# A helical minibinder against restriction endonuclease subunit S

The starting design is a 68-residue minibinder that lays its second and third helices against a largely helical face of bacterial restriction endonuclease subunit S. All structures and binding effects here are computed; none is measured.

Target: MFGDPVVNPRGWEQVTLSTLSEKILNGTTPKGGNDVYVEKGIAFLRSQNVWKKRIDLDDIVCLDDETHAKMSKSSLKHKDILITKTGRINTENSSLGRAAIYYGTDDEANINGHVYLVRLKPDNVHEFIEFILTTKEYRDHIRSVCVGGIDKRQLNKNHIEDFPIICPPSNEQQRFVKILHQSQKVLDNYKEQLGGAQNNFSALSQKAFSDQL

Starting design: SDEDELRRIFRERMRERPPDSPEEALEGFVWAVMESDLEDMDEAYAVLREELPIHLAELEERKRRERR

In silico complex, binder last:
Amino acid sequence: MFGDPVVNPRGWEQVTLSTLSEKILNGTTPKGGNDVYVEKGIAFLRSQNVWKKRIDLDDIVCLDDETHAKMSKSSLKHKDILITKTGRINTENSSLGRAAIYYGTDDEANINGHVYLVRLKPDNVHEFIEFILTTKEYRDHIRSVCVGGIDKRQLNKNHIEDFPIICPPSNEQQRFVKILHQSQKVLDNYKEQLGGAQNNFSALSQKAFSDQL
Amino acid sequence: SDEDELRRIFRERMRERPPDSPEEALEGFVWAVMESDLEDMDEAYAVLREELPIHLAELEERKRRERR
């Protein structure tokens, strides 16, 4: 179980995340604390906005254009991968090493000092890389390489850059993504069937109690 | 058969790395398909439809025991 975070029975090439990327960088936190945030503007993504394979905007704060322009290196592009830097190691919902793709418009979002941006080189399948980074095996790898105390661990930039990534040919990466999407449909259908069965059970239980009255 | 091999790989993966969510079970299935030689995706999804309820029931049972 030690060594590579994912089983590679097909012997595909393994490279570092930096090899696949044209840019990897940490955001920054502008001076002024909450005073720099504005009601409408450039979305400013923090650890609480970055979850496993999704971006949560419920608690979003915004920057004005002037502040965003001063942070141009971390201005997001469509399909940039975001990785959270810090978190507790002892929880399943830890914000340590979450990964999600940004699907928004170019240059309409930025990231704070607790989020990394990963911009892939052309010819890499973003959802495949997101899949690798978010599997349970990879979470174990992140926990093994992070630094810090029990209550607060972090990933340094070199940890992110050195992430081992299995890199099959592009058509196999696309095949991975197709399988994942169709499998999600199977799960969604099963959840609908389970929800319907539970509803019927709940209705029968309520009727039985009502008849007792 | 190629379906039987996929089923074997998927079951082994679920045993060795029990999922903590339905989505983690799907991750295990995707890896099992990529590890197998099965090319027919309709056959692969048929295996998933048969196996998924079993593994999700085991997940729910495990979570129920943890809440006690």

On helix 2, binder V30, W31, V33 and M34 cover a hydrophobic patch around target F131, F176 and I179. Helix 3 follows the target from I179 to Y190. At the rim, binder R13 and R17 form salt bridges with target E137, and binder D20, E23 and E27 with target K136, K191 and K52, respectively.

## Along helix 2

In round 1, swapping in V33Q is predicted to weaken binding, so the start remains the running best. Glutamine still meets target I179, but probably pays for putting a polar amide against a hydrocarbon side chain. The following binder loop also loses backbone hydrogen bonds to target R10 and R175.

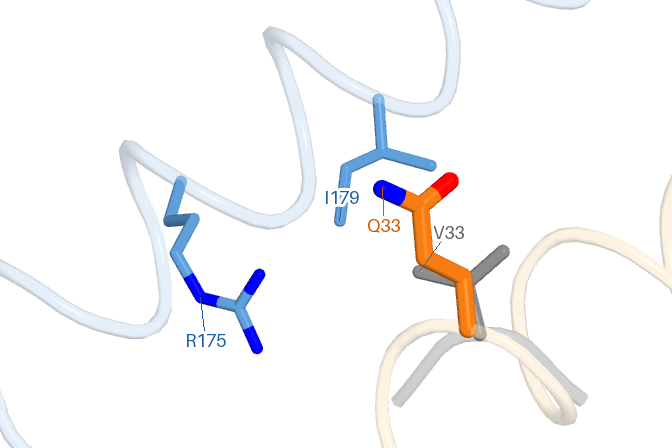
V33Q near target R175 and I179, with the old side chain gray, the new one orange and target residues blue. These views use one predicted model apiece and draw its polar contacts as dashes; the text goes by what most predictions agree on, which may be fewer bonds.

Predicted affinity after L26I, in round 2, stands above that of the start, and the swap is carried forward. Isoleucine keeps target S183 and L187 and releases Q184, while binder E23 settles against L187. The side chains are isomers, so the benefit is probably one of shape.

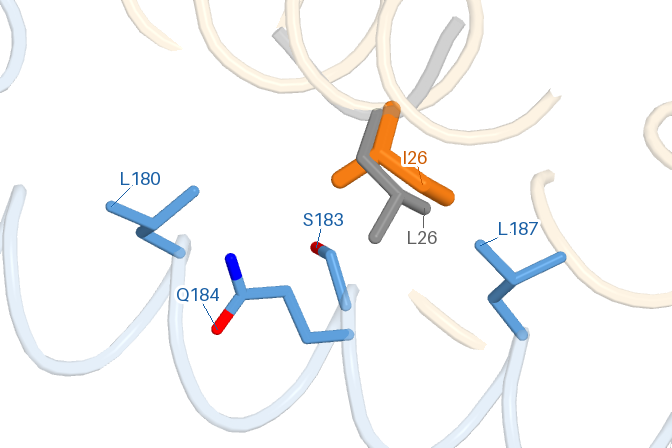
L26I with target L180, S183, Q184 and L187.

The computed verdict on E24Y in round 3 is greatly reduced binding, and it is dropped. The glutamate lies against target K136, a natural charge partner. A bulky, neutral ring may fit poorly there, but the variant cannot be placed reliably, so its contacts are unknown.

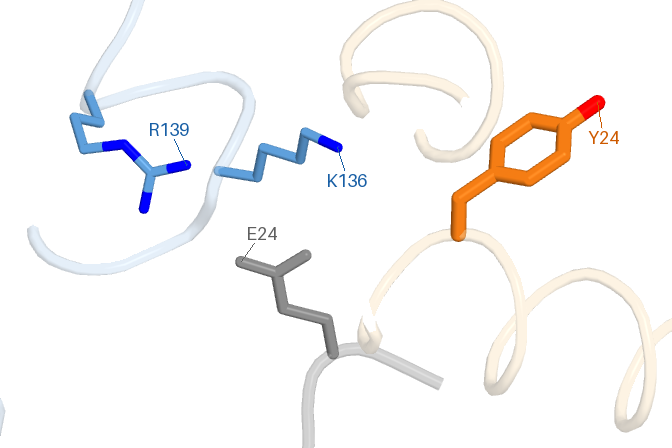
E24Y laid onto the earlier design's pose, near target K136 and R139.

## Helix 3 and the end of helix 2

In round 4, Y45L stabilizes the modelled complex and joins the running best. Tyrosine on helix 3 touches target I179 and Q182; leucine keeps only Q182. Binder V33, M34 and M41 now reach target F176, F128 and K178, respectively, although binder V30 and M34 give up other contacts. The smaller side chain may let the helices settle more comfortably.

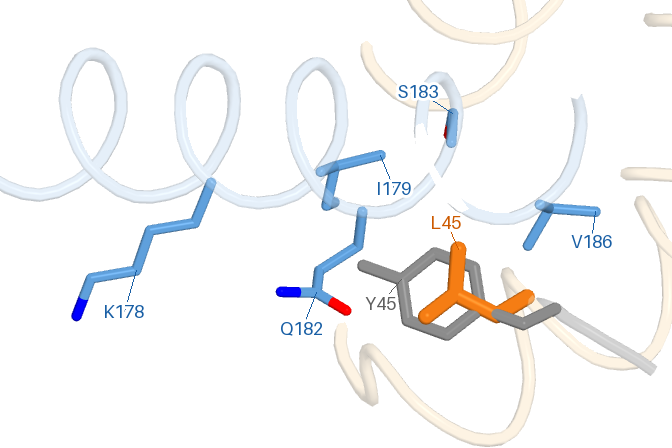
Y45L beside target I179, Q182 and S183.

Round 5's E35Y variant brings no predicted gain or loss and is not kept. At the end of helix 2, glutamate touches only target P9, whereas tyrosine also covers target F2, V7 and N8 and hydrogen-bonds to the V7 backbone. Binder W31 loses target I166, but the contacts do not clearly explain why the larger footprint earns nothing.

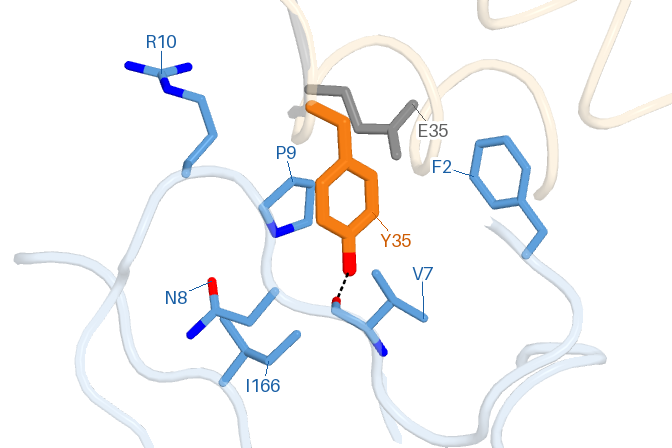
E35Y among target F2, V7, N8 and P9.

Swapping in L56E+K63R in round 6 is expected to leave a weaker binder, and both are dropped. On helix 3, position 63 has no lasting target contact with either side chain, while position 56 stays against target Y190. A carboxylate plausibly suits that ring less well than leucine does, though the pair does not isolate the cause.

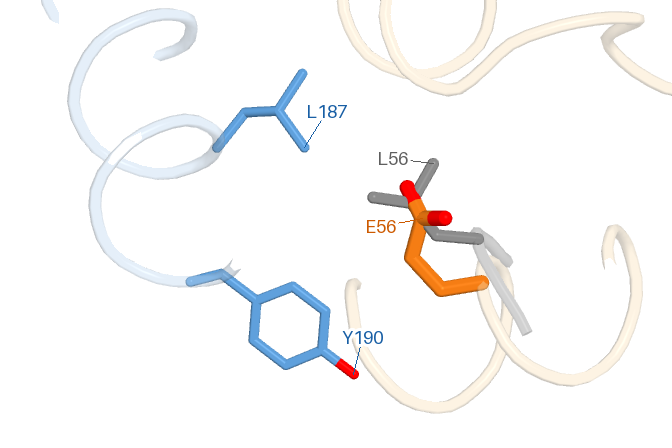
L56E near target L187 and Y190.

After W31L+E35A in round 7, predicted affinity rises above that of the running best, and both swaps are kept. Leucine holds target F131 and T135 but gives up tryptophan's reach to I132 and I166; alanine preserves the contact with target P9. Less bulk or less charge may help helix 2 seat itself, but neither swap can be credited alone.

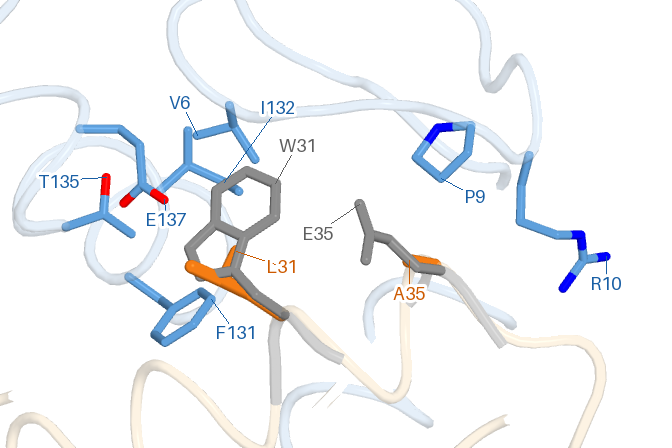
W31L+E35A with target P9, F131, I132 and T135.

The verdict on M41R in round 8 is essentially unchanged predicted binding, so methionine stays. Early in helix 3, it rests against target K178, I179 and Q182. Arginine retains the latter two and hydrogen-bonds to Q182, a gain perhaps offset by bringing its positive charge near K178.

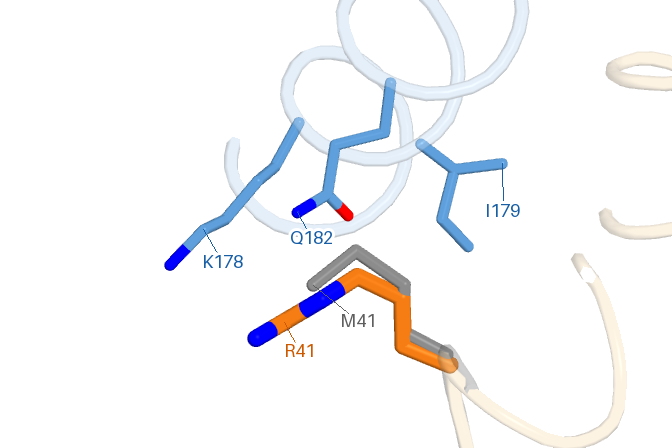
M41R beside target K178, I179 and Q182.

## Helix 2 and its flanking loops

In round 9, P18Y+R49M strongly destabilizes the modelled complex and is discarded. Binder P18, in the loop before helix 2, makes a backbone hydrogen bond to target K136, and binder R49 on helix 3 leans on target V186. The variant sits differently, with tyrosine against target F209 and methionine lacking a steady partner. Losing proline may reshape the loop, but the effects are not separated.

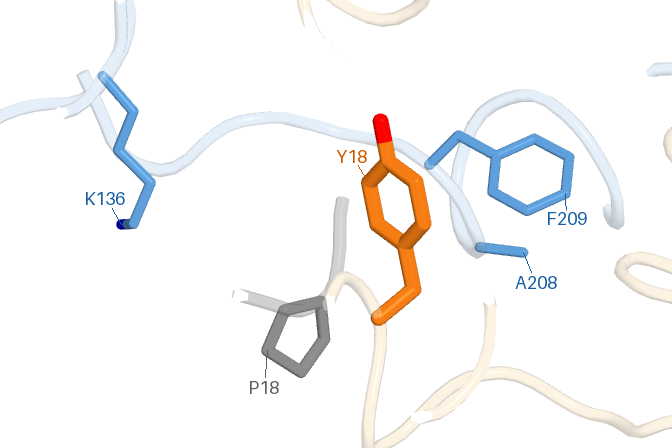
P18Y with target K136, A208 and F209.

The V33L variant of round 10 is a predicted tie, and valine stays. Both side chains touch target F176 and I179, and binder M34 gains target I132. Taken with V33Q, this suggests that the site tolerates a little extra volume more readily than polarity.

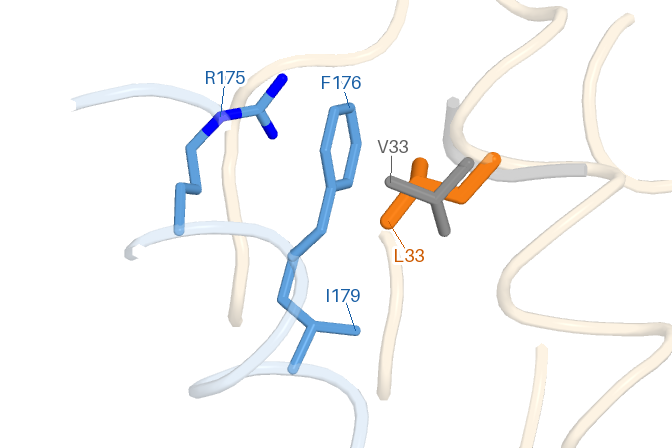
V33L near target R175, F176 and I179.

Swapping in P22Y in round 11 leaves a binder predicted to be about equally good, so the running best stands. At the start of helix 2, tyrosine meets target L187 and K191 just as proline does, and its larger ring finds no additional partner.

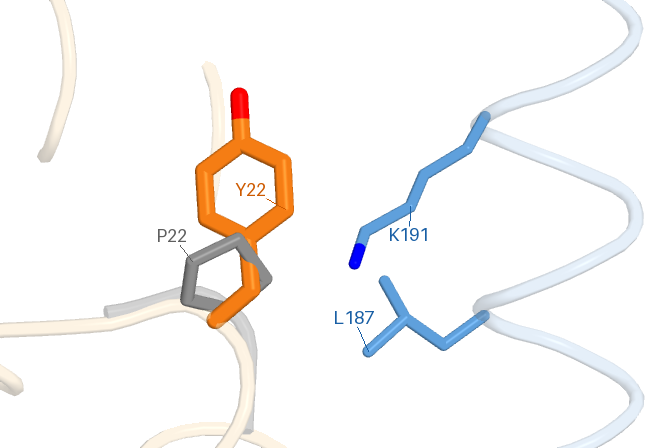
P22Y beside target L187 and K191.

Computed affinity after M34V, in round 12, falls below that of the running best, and methionine is retained. It reaches target F128 and F176 and makes a backbone hydrogen bond with target W12. Valine touches target P9, W12 and F176 but loses that bond and F128, while binder L31 leaves target T135. A short, branched side chain probably cannot match methionine's flexible reach.

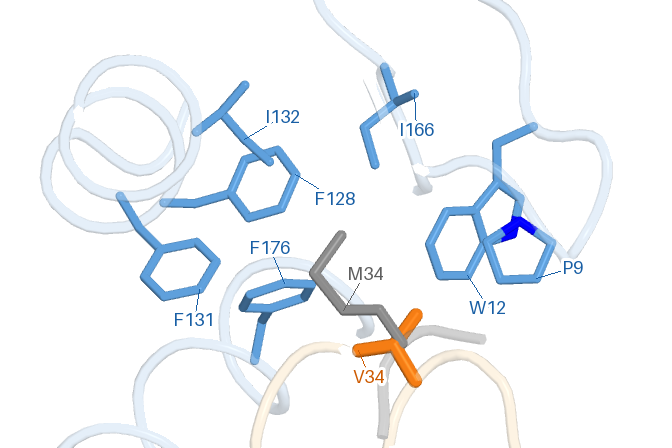
M34V among target P9, W12, F128 and F176.

For D20P+S36D in round 13, the predicted verdict is much poorer binding, and neither is kept. In the loops flanking helix 2, binder D20 forms a salt bridge with target K136, and binder S36 a backbone hydrogen bond with target R10. The variant has no trustworthy placement, so distorted loop geometry is only a guess, and either swap could be responsible.

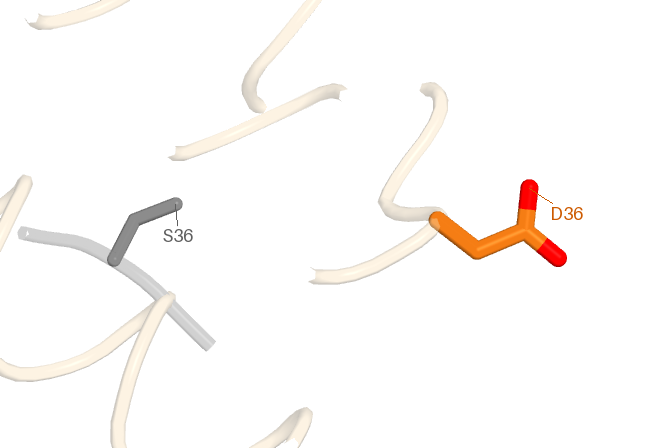
S36D laid onto the earlier design's pose, with no target residue close enough to draw.

## The charged rim

In round 14, M41D leaves the modelled complex about as stable as before and is not adopted. Aspartate keeps target I179, trading K178 and Q182 for a salt bridge with target R175, which also regains its backbone hydrogen bond with binder L38. With either charge tolerated, position 41 looks permissive.

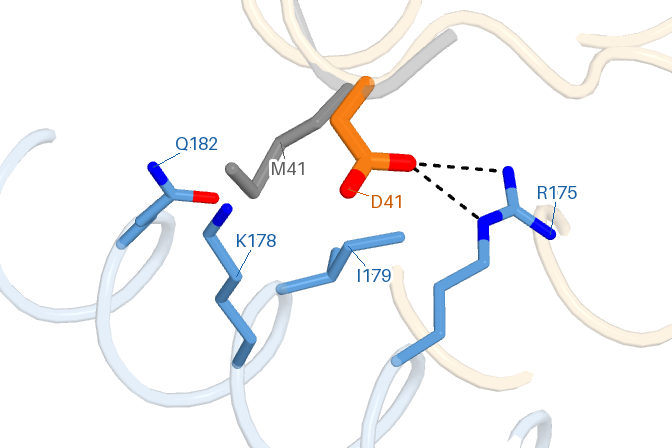
M41D with target R175, K178, I179 and Q182.

Round 15's D20Q variant neither gains nor loses predicted affinity, so aspartate stays. Glutamine has no steady target contact, shedding both the attraction to target K136 and the like charge of target E92, changes that may cancel. Loss of that bridge alone therefore seems unlikely to explain round 13.

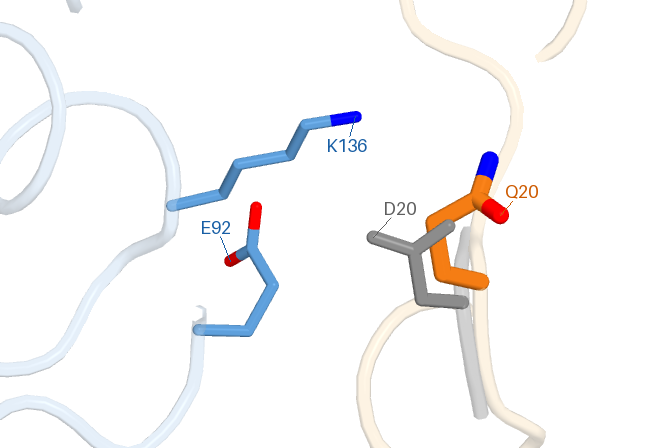
D20Q near target E92 and K136.

Swapping in R49I in round 16 is expected to leave binding much the same, and arginine remains. Both side chains rest on target V186, suggesting that this contact uses arginine's aliphatic stem and has little need of its charge.

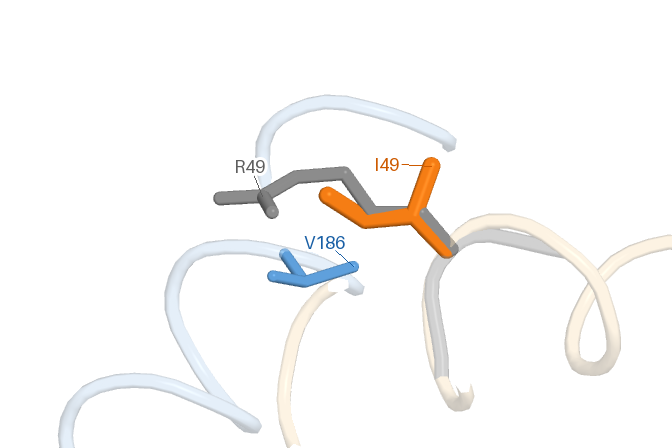
R49I beside target V186.

Predicted affinity after R13F+E23R, in round 17, is level with that of the running best, which stays. On helix 1, phenylalanine exchanges the bridge to target E137 for contact with target V7. Binder R23 leaves target L187 and K191 to pair with target D188. Bridges from binder R17 and E27 to target D140 and K52 also disappear, so the new contacts may compensate, or these bridges may contribute little.

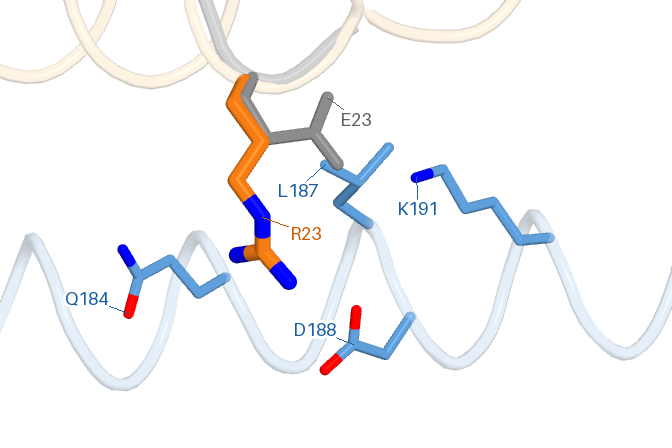
E23R with target Q184, L187, D188 and K191.

The computed verdict on E39D in round 18 is unchanged binding, and it is not carried forward. In the loop before helix 3, glutamate only grazes target R175, whereas aspartate forms a salt bridge with it. The cost of taking water from both charges may absorb the benefit.

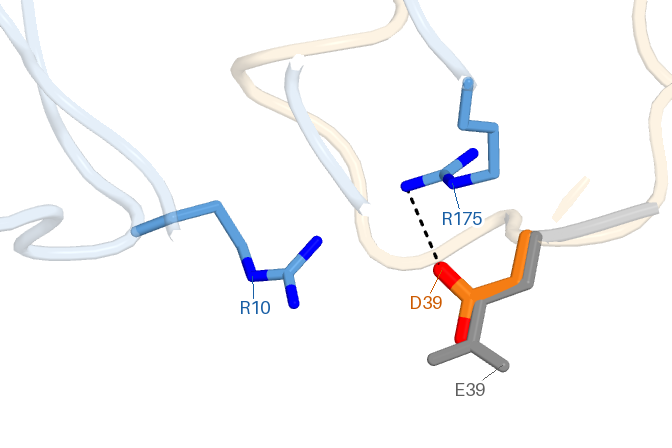
E39D near target R10 and R175.

## The whole interface

The best design carries L26I+W31L+E35A+Y45L. It is predicted to bind far better than the start, with a confidently modelled interface.

Final design: SDEDELRRIFRERMRERPPDSPEEAIEGFVLAVMASDLEDMDEALAVLREELPIHLAELEERKRRERR

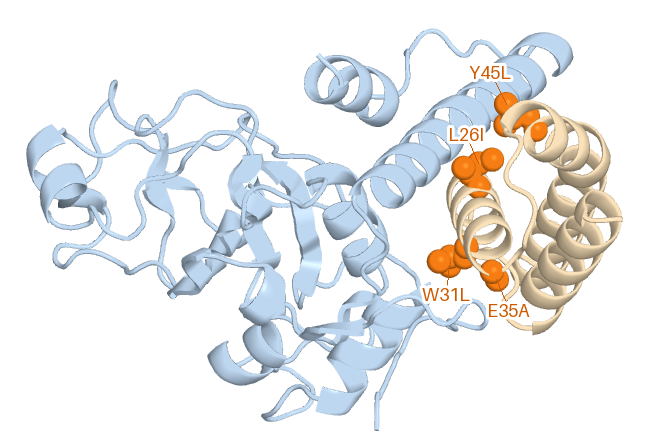
The final complex, with the target pale blue, the binder pale orange and side chains that differ from the start as orange spheres.

The predictions favor a binder with an aliphatic face of moderate bulk. On helix 2, that means I26 against target S183 and L187, V30 and L31 against target F131, valine or leucine at 33 against target F176 and I179, and a long M34 reaching target F128. Alanine suffices at binder position 35. On helix 3, they favor leucine over tyrosine at 45, with binder L48, L52 and L56 continuing along the target helix to Y190.

At the rim, binder positions 22, 39, 41 and 49 accept the alternatives tried, and new salt bridges bring no clear predicted gain. The predictions argue against a polar amide at binder position 33, a short branched residue at 34, and tyrosine in place of E24 beside target K136. They also disfavor L56E+K63R and, more strongly, P18Y+R49M and D20P+S36D. Although those swaps come in pairs, the cautious choice is to keep binder position 56 hydrophobic and preserve the loop backbones that meet target K136 and R10.